# Tuning a minibinder against the RNA helicase DbpA

The target is the ATP-dependent RNA helicase DbpA from Pseudomonadota.

Target sequence: MPASLDRDDSFTLEAEMVTIQLDAGRKNKLRPGDILGALTGDAGLDGADIGKIDIFDMSSYVAVSKSALRQAMNYLADGKVKGRAIRARKIR

Starting binder sequence: MSEARRFLRRIMRRLAEREPELYREAQRLERELSDREVVLVLRIREVARQWLALGYSEEEVEEFLEDMEEKHGGVIVELVRVLLKA

The predicted pose of the binder on its target:
């Protein structure tokens, strides 16, 4: 196991972040890169606006900065991730 | 110096003894990047590390990196590739 997978090897920005839940996960073939690509590409978010991405079997979570939350949610309401419309919602 | 750039240099330094040519390449690439671009480098690296940890092949990760190169440029992604060897 490479040592590079532990926590002291992961970069975390100190910013106020809000988590978005996506109703797709590993079993829907959703990958972390699909989420990052959609948000930093078509949605136009900056890399600094995006935090941790977690993929579970049927759902996924991505942290976004508070200042970018509306931009991300507006994109996800009508846009596509991995070529699919995926339902997204803010988690308090 | 930004916290992101400090973190980047800490990862790069792992290469200094083991892979000095890669370390010098990382230094060259870093000099081309703004602090915002350094954050993006670290985000792409984290996603690639997640894919490898989930058992995706290196070929699948390379497809992701090629997509990132198309969207964000070669300097950013080449630095990610170097860092993945650290």
């Amino acid at each position: 196991m490479p040592a590079s997978l532990d926590r002291d090897d992961s970069f975390t920005l100190e910013a106020e972040m809000v988590t978005i839940q996506l109703d797709a996960g590993r079993k829907n073939k959703l990958r972390p890169g699909d989420i990052l690509g959609a948000l930093t590409g078509d949605a136009g978010l900056d890399g600094a606006d995006i935090g941790k991405i977690d993929i579970f079997d049927m759902s996924s979570y991505v942290a976004v900065s508070k200042s970018a939350l509306r931009q991300a949610m507006n994109y996800l309401a009508d846009g596509k991730v991995k070529g699919r419309a995926i339902r997204a919602r803010k988690i308090r | 110096m930004s916290e992101a750039r400090r973190f980047l240099r800490r990862i790069m330094r792992r290469l200094a003894e083991r892979e000095p040519e890669l370390y010098r390449e990382a230094q060259r690439l870093e000099r081309e990047l703004s602090d915002r671009e350094v954050v993006l480098v670290l985000r792409i690296r984290e996603v690639a590390r997640q894919w490898l940890a989930l058992g995706y092949s290196e070929e699948e990760v390379e497809e992701f990196l090629e997509d990132m190169e198309e969207k964000h440029g070669g300097v950013i992604v080449e630095l990610v590739r170097v860092l993945l060897k650290a």

All structures and changes in binding described here come from computation, not measurement.

## 1. Arg36→Met

For the Arg36→Met mutant, predicted affinity falls relative to the starting design. Arg36, on the binder's third helix, rests against the target's Asp46 and forms a salt bridge with it. Methionine has no charge to offer that carboxylate, which may be why the mutant has no reliable bound pose. Arg36 stays.

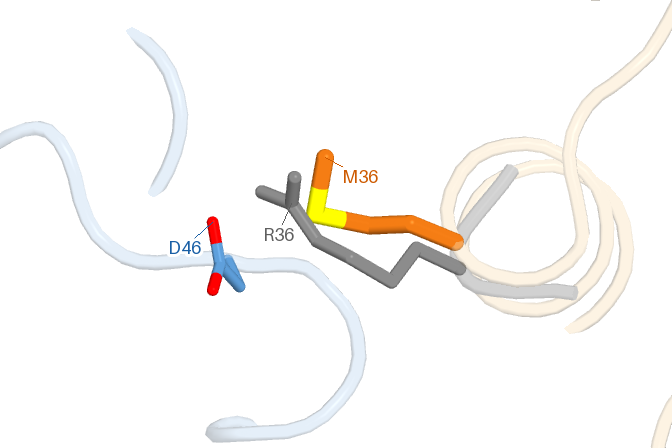
Arg36→Met beside the target's Asp46, with the old side chain in gray, the new one in orange and the target in blue. Only one of the repeated predictions is pictured each time, with dashes for its possible hydrogen bonds; the text goes by what most predictions agree on, which may be fewer bonds.

## 2. Phe7→Leu/Arg43→Tyr/Ala53→Gly

With Phe7→Leu/Arg43→Tyr/Ala53→Gly on the binder, predicted binding is sharply down from the starting design. Phe7, on helix 1, lies against the target's Asp9, Ser10 and Phe11. On helix 3, Arg43 meets the target's Gly51 and Ala53 grazes its Leu5. The mutant cannot be placed with confidence and is dropped, with no single substitution identifiable as the cause.

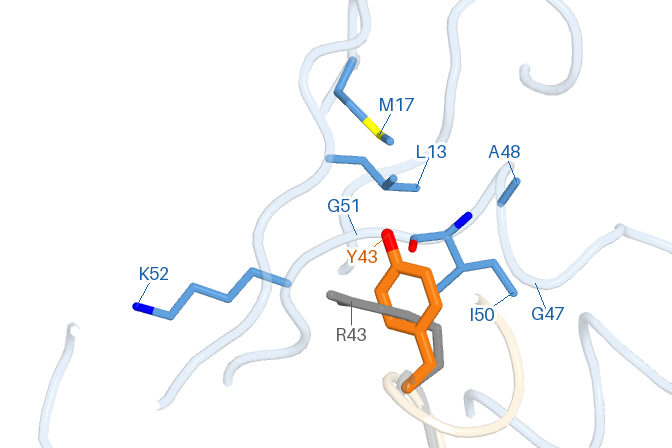
Arg43→Tyr near the target's Gly47, Ile50 and Gly51, with the mutant overlaid on the earlier design's pose.

## 3. Arg43→His/Val47→Ala/Lys71→Arg

In the prediction, Arg43→His/Val47→Ala/Lys71→Arg seems to hurt binding. Besides changing Arg43, it trims Val47, which covers the target's Pro32 and Leu36, and replaces Lys71, which reaches from helix 4 to the target's Gly41. Lost hydrophobic packing is one possible cause, but there is no dependable pose to inspect. The starting design stands.

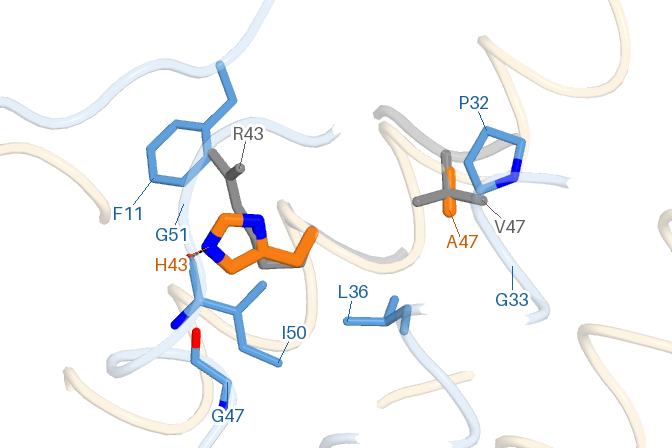
Arg43→His and Val47→Ala near the target's Pro32, Leu36 and Gly51.

## 4. Leu40→His

As a variant of the starting design, Leu40→His is predicted to be a much weaker binder. Leu40, on helix 3, sits against the target's Gly47. Glycine lets a neighbor come close to the backbone, and a rigid, polar ring may fit there poorly. No clear binding mode emerges, and leucine stays.

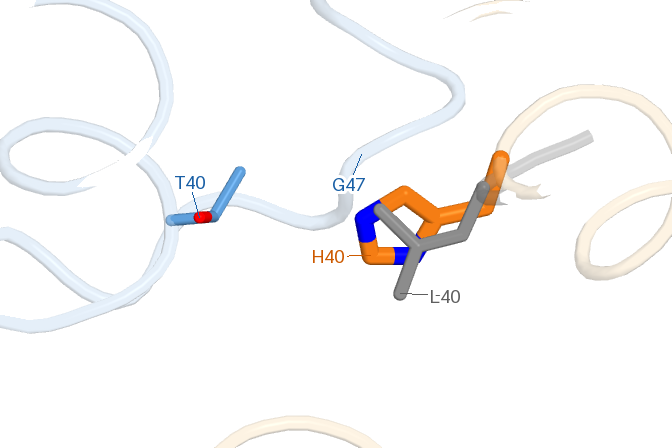
Leu40→His with the target's Thr40 and Gly47.

## 5. Arg10→Glu

For the Arg10→Glu mutant, computed affinity stays about level. Arg10, on helix 1, donates a hydrogen bond to the backbone of the target's Asp8, whereas glutamate finds no lasting partner. Nearby, the binder's Arg14 settles against the target's Arg7. The lost bond appears dispensable, but without a gain the substitution is not kept.

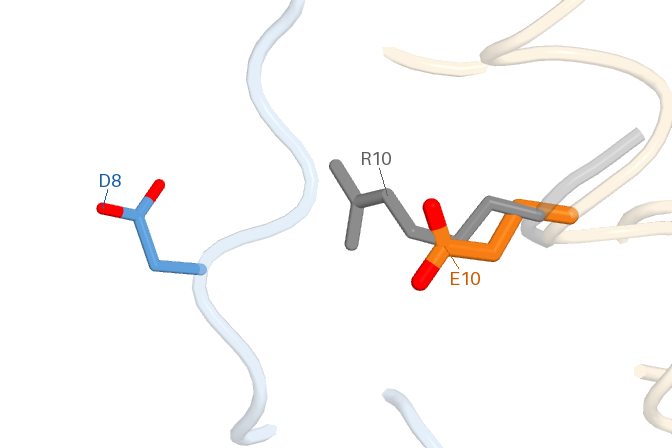
Arg10→Glu beside the target's Asp8.

## 6. Arg36→Tyr/Arg43→Tyr/Trp51→Tyr

Putting Arg36→Tyr/Arg43→Tyr/Trp51→Tyr on the binder sends predicted binding far below the starting design's. Helix 3 loses two positive charges, including the partner of the target's Asp46, and the indole that lies on the target's Arg31 and Gly33. The missing salt bridge may contribute, as inferred for mutant 1, but the pose is too uncertain to tell. All three are discarded.

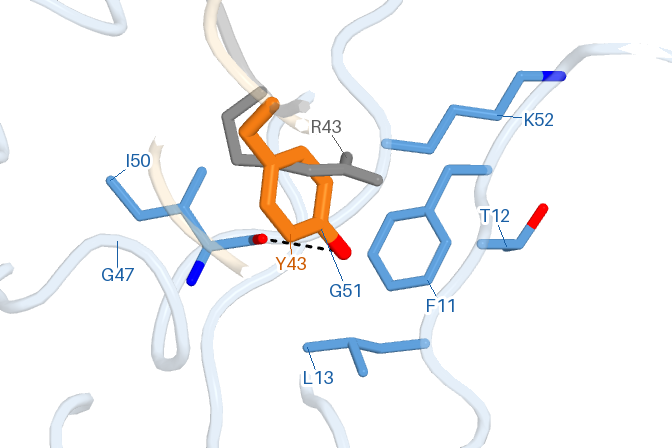
Arg43→Tyr among the target's Phe11, Leu13, Ile50 and Gly51.

## 7. Arg45→Tyr

Arg45→Tyr seems to help binding in the model. Arg45, on helix 3, hydrogen bonds to the backbone of the target's Asp9, while tyrosine both hydrogen bonds to that residue and packs against it. The binder's Glu3 also gains contact with the target's Phe11, although its Arg10 and Glu46 lose hydrogen bonds. A ring tipped with a hydroxyl plausibly suits this loop, though the surrounding shifts may also matter. This becomes the best design so far.

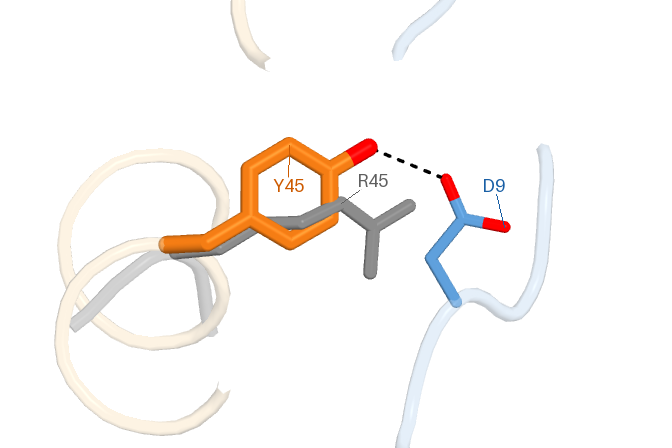
Arg45→Tyr beside the target's Asp9.

## 8. Glu46→Arg/Tyr56→Glu/Lys71→Ile

Built on the Tyr45 design, Glu46→Arg/Tyr56→Glu/Lys71→Ile is expected to be a far weaker binder. It reverses a charge beside the target's Ser10 and Phe11, removes a binder loop's aromatic ring from the target's Arg31, and puts a branched side chain by the target's Gly41. Any of these could explain the lack of a convincing pose, and none is kept.

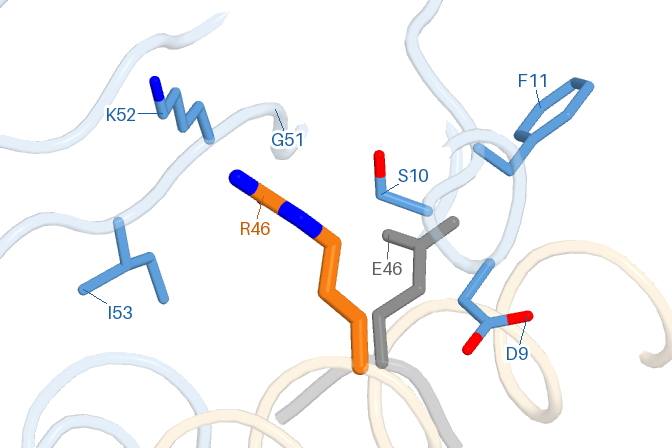
Glu46→Arg near the target's Ser10, Phe11 and Lys52.

## 9. Phe7→His

For the Phe7→His mutant, predicted affinity falls relative to the best design so far. Phenylalanine spans the target's Asp9, Ser10 and Phe11. Histidine hydrogen bonds to the backbone of that Asp9 but packs only against Phe11. The new bond apparently does not repay the loss of broad nonpolar contact, so Phe7 stays.

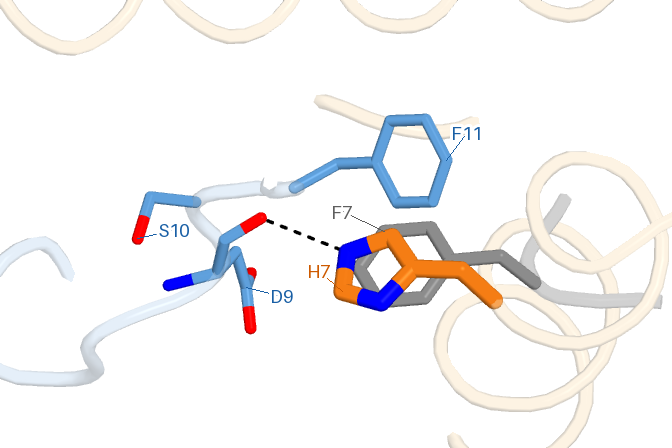
Phe7→His with the target's Asp9, Ser10 and Phe11.

## 10. Glu46→Asp

With Glu46→Asp on the binder, modelled binding is far down from the best design so far. This helix 3 glutamate leans on the target's Ser10 and hydrogen bonds to its Phe11 backbone. The shorter aspartate bonds only to Ser10, and the binder's Arg49 loses its salt bridge to the target's Asp9. In this setting, shorter reach may loosen the hold on the loop. The mutant is set aside.

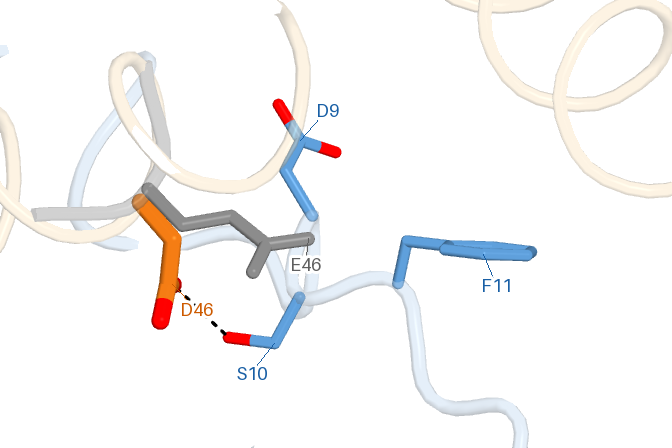
Glu46→Asp with the target's Asp9, Ser10 and Phe11.

## 11. Ile44→Phe

By prediction, Ile44→Phe seems to hurt binding badly. Ile44, on helix 3, only brushes the target's Leu36, yet the mutant has no well-defined pose. The larger ring might crowd the interface or disturb the packing of the binder's own helices. Isoleucine is retained.

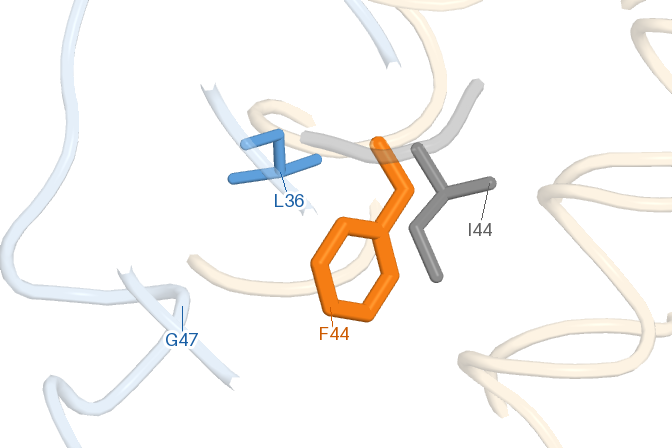
Ile44→Phe near the target's Leu36 and Gly47.

## 12. Glu63→Met

As a variant of the best design so far, Glu63→Met is computed to be a much weaker binder. Glu63, on helix 4, makes glancing contact with the target's Arg31. Methionine holds no stable contact, and the binder's Phe64 leaves the target's Leu36. Losing negative charge near that arginine may matter, but the contacts do not explain so large a drop. Glu63 stays.

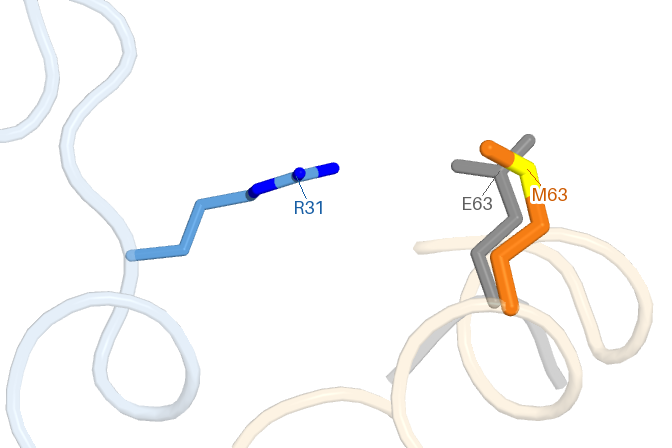
Glu63→Met near the target's Arg31.

## 13. Ala16→Arg/Glu46→Asp/Trp51→Glu

For the Ala16→Arg/Glu46→Asp/Trp51→Glu mutant, predicted affinity rises greatly over the best design so far. Trp51 simply lies across the target's Arg31, Pro32 and Gly33. Glutamate still packs against Arg31 and Pro32, and adds a salt bridge to Arg31 and a hydrogen bond to the Gly33 backbone. The binder's Leu54 and Glu60 also join this patch. The binder's Asp46 touches and hydrogen bonds to the target's Ser10, while position 16, on helix 1, has no persistent contact before or after.

A carboxylate suits a site with an arginine beside the start of a helix, where backbone amides are exposed. Since Glu46→Asp alone fares poorly, Glu51 is a plausible contributor, but no mutant isolates it. All three substitutions are carried forward.

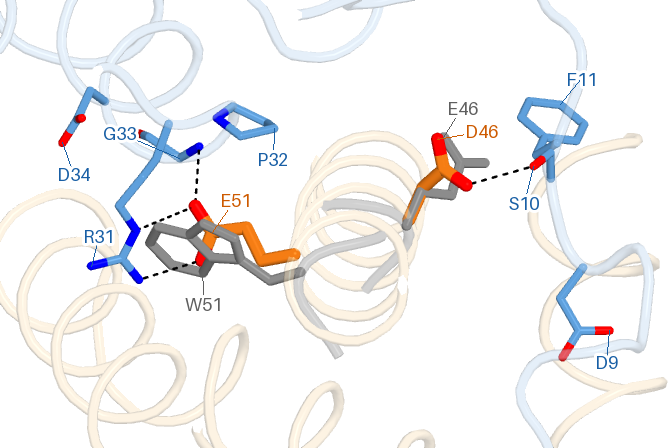
Trp51→Glu and Glu46→Asp with the target's Ser10, Arg31, Pro32 and Gly33.

## 14. Arg14→Tyr/Arg18→Val/Glu51→Ser

With Arg14→Tyr/Arg18→Val/Glu51→Ser on the binder, predicted binding is down from the new best design. On helix 1, position 14 trades a salt bridge with the target's Asp9 for contact with its Pro2. Ser51 gives up the bridge to the target's Arg31 and only skims its Pro32. Position 18, in a loop, has no steady partner either way. The lost charge pairs are a likely cause, even though the binder's Glu63 now pairs with Arg31. The mutant is dropped.

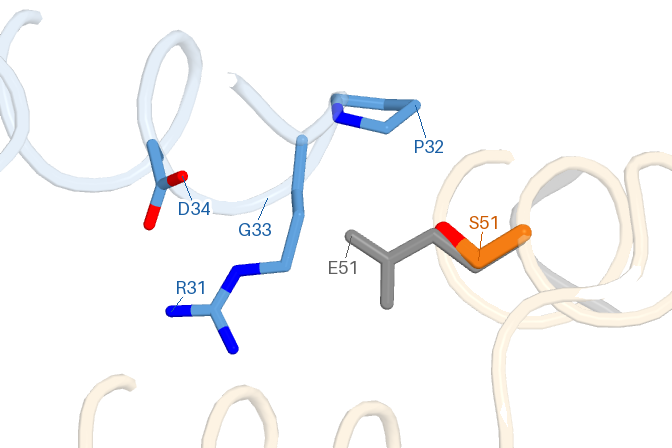
Glu51→Ser beside the target's Arg31, Pro32, Gly33 and Asp34.

## 15. Arg49→Leu

Arg49→Leu seems neutral for binding in the model. Arg49, on helix 3, hydrogen bonds to the target's backbone at Ser4, Leu5 and Arg7 and rests on its Asp9. Leucine instead touches the target's Pro2. Bonds to a possibly mobile chain end may be worth little, or the new packing may compensate. Arg49 remains.

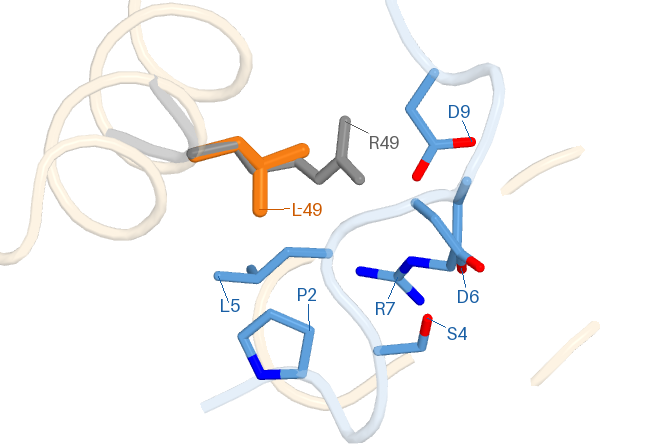
Arg49→Leu with the target's Pro2, Ser4, Leu5, Arg7 and Asp9.

## 16. Glu21→Arg/Arg36→Lys/Tyr45→Arg

Glu21→Arg/Arg36→Lys/Tyr45→Arg is predicted to bind about as well as the best design so far. Position 21, on helix 2, makes no lasting target contact. Lys36 preserves the salt bridge to the target's Asp46, suggesting that positive charge is what matters there. The restored Arg45 bonds to the backbone of the target's Asp9 and now also forms a salt bridge with it, perhaps offsetting the lost ring. None is adopted.

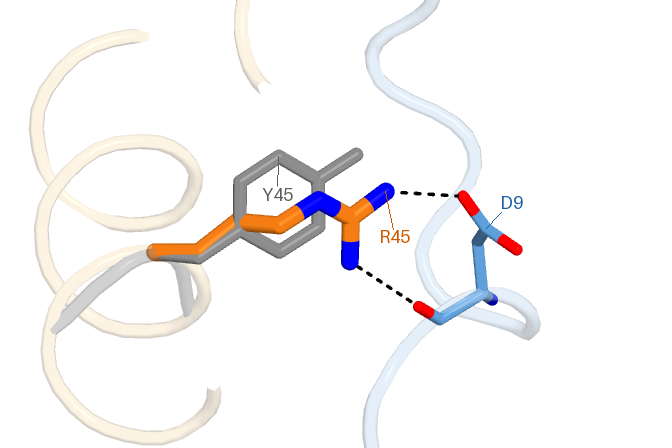
Tyr45→Arg beside the target's Asp9.

## 17. Asp46→Ser

For the binder's Asp46→Ser mutant, expected affinity stays about level. Aspartate hydrogen bonds to the target's Ser10, whereas serine scarcely reaches that loop. This position seems to contribute little in the present design, so the penalty in mutant 10 probably depends on context. Aspartate is kept.

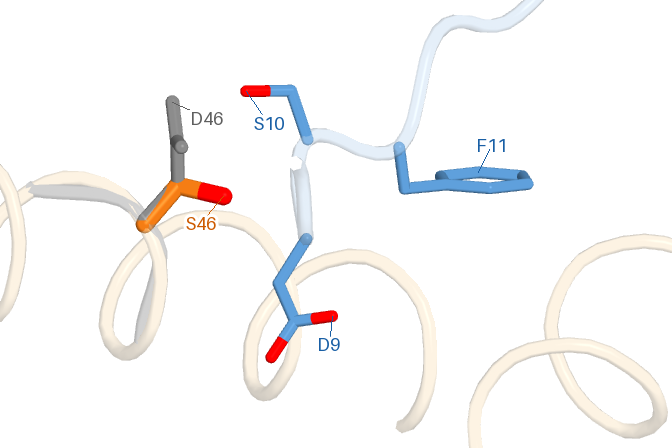
Asp46→Ser with the target's Asp9, Ser10 and Phe11.

## 18. Leu42→Pro

Placing Leu42→Pro on the binder brings predicted binding down from the best design so far. Both side chains contact the target's Phe11, but the binder's Tyr45 stops packing against the target's Asp9. Proline lacks the amide hydrogen that a helix uses and may distort helix 3, a cost that new contacts elsewhere apparently do not cover. Leucine stays.

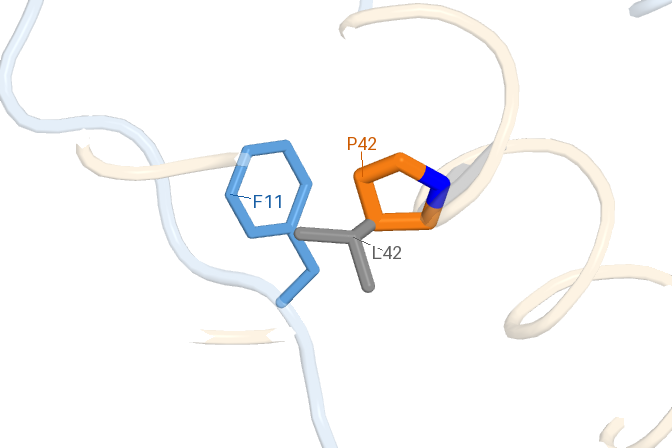
Leu42→Pro beside the target's Phe11.

## The resulting design and what DbpA favors

The best design overall is mutant 13, which carries Ala16→Arg/Arg45→Tyr/Glu46→Asp/Trp51→Glu and is predicted to bind far better than the starting design.

Final sequence: MSEARRFLRRIMRRLREREPELYREAQRLERELSDREVVLVLRIYDVARQELALGYSEEEVEEFLEDMEEKHGGVIVELVRVLLKA

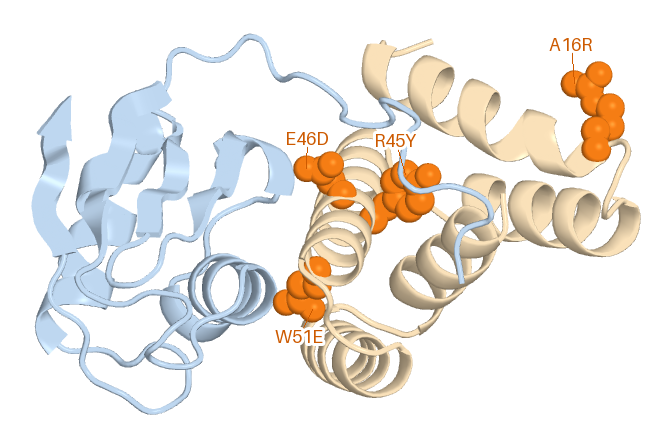
The whole final complex, with the target in pale blue, the binder in pale orange and the side chains that differ from the start as orange spheres.

The predictions favor an interface centered on binder helix 3 and supported by helices 1 and 4. Against the target's Asp9 to Phe11 loop, they favor phenylalanine at binder position 7, leucine at 42, and a partner for Asp9 at 45, where tyrosine helps and arginine can serve in some settings. They also favor complementary charges: a positive side chain at 36 for the target's Asp46 and, less directly shown, glutamates at 51 and 63 near its Arg31.

Binder positions 10 and 49 tolerate the substitutions tried, while 46 depends on its surroundings. Arg43 and Val47 are prudent to keep, although they are changed only in combination. The predictions discourage histidine in place of nonpolar packing at 7 or 40, a bulky ring at 44, proline within helix 3, and uncharged replacements for the side chains that face the target's Asp46 and Arg31.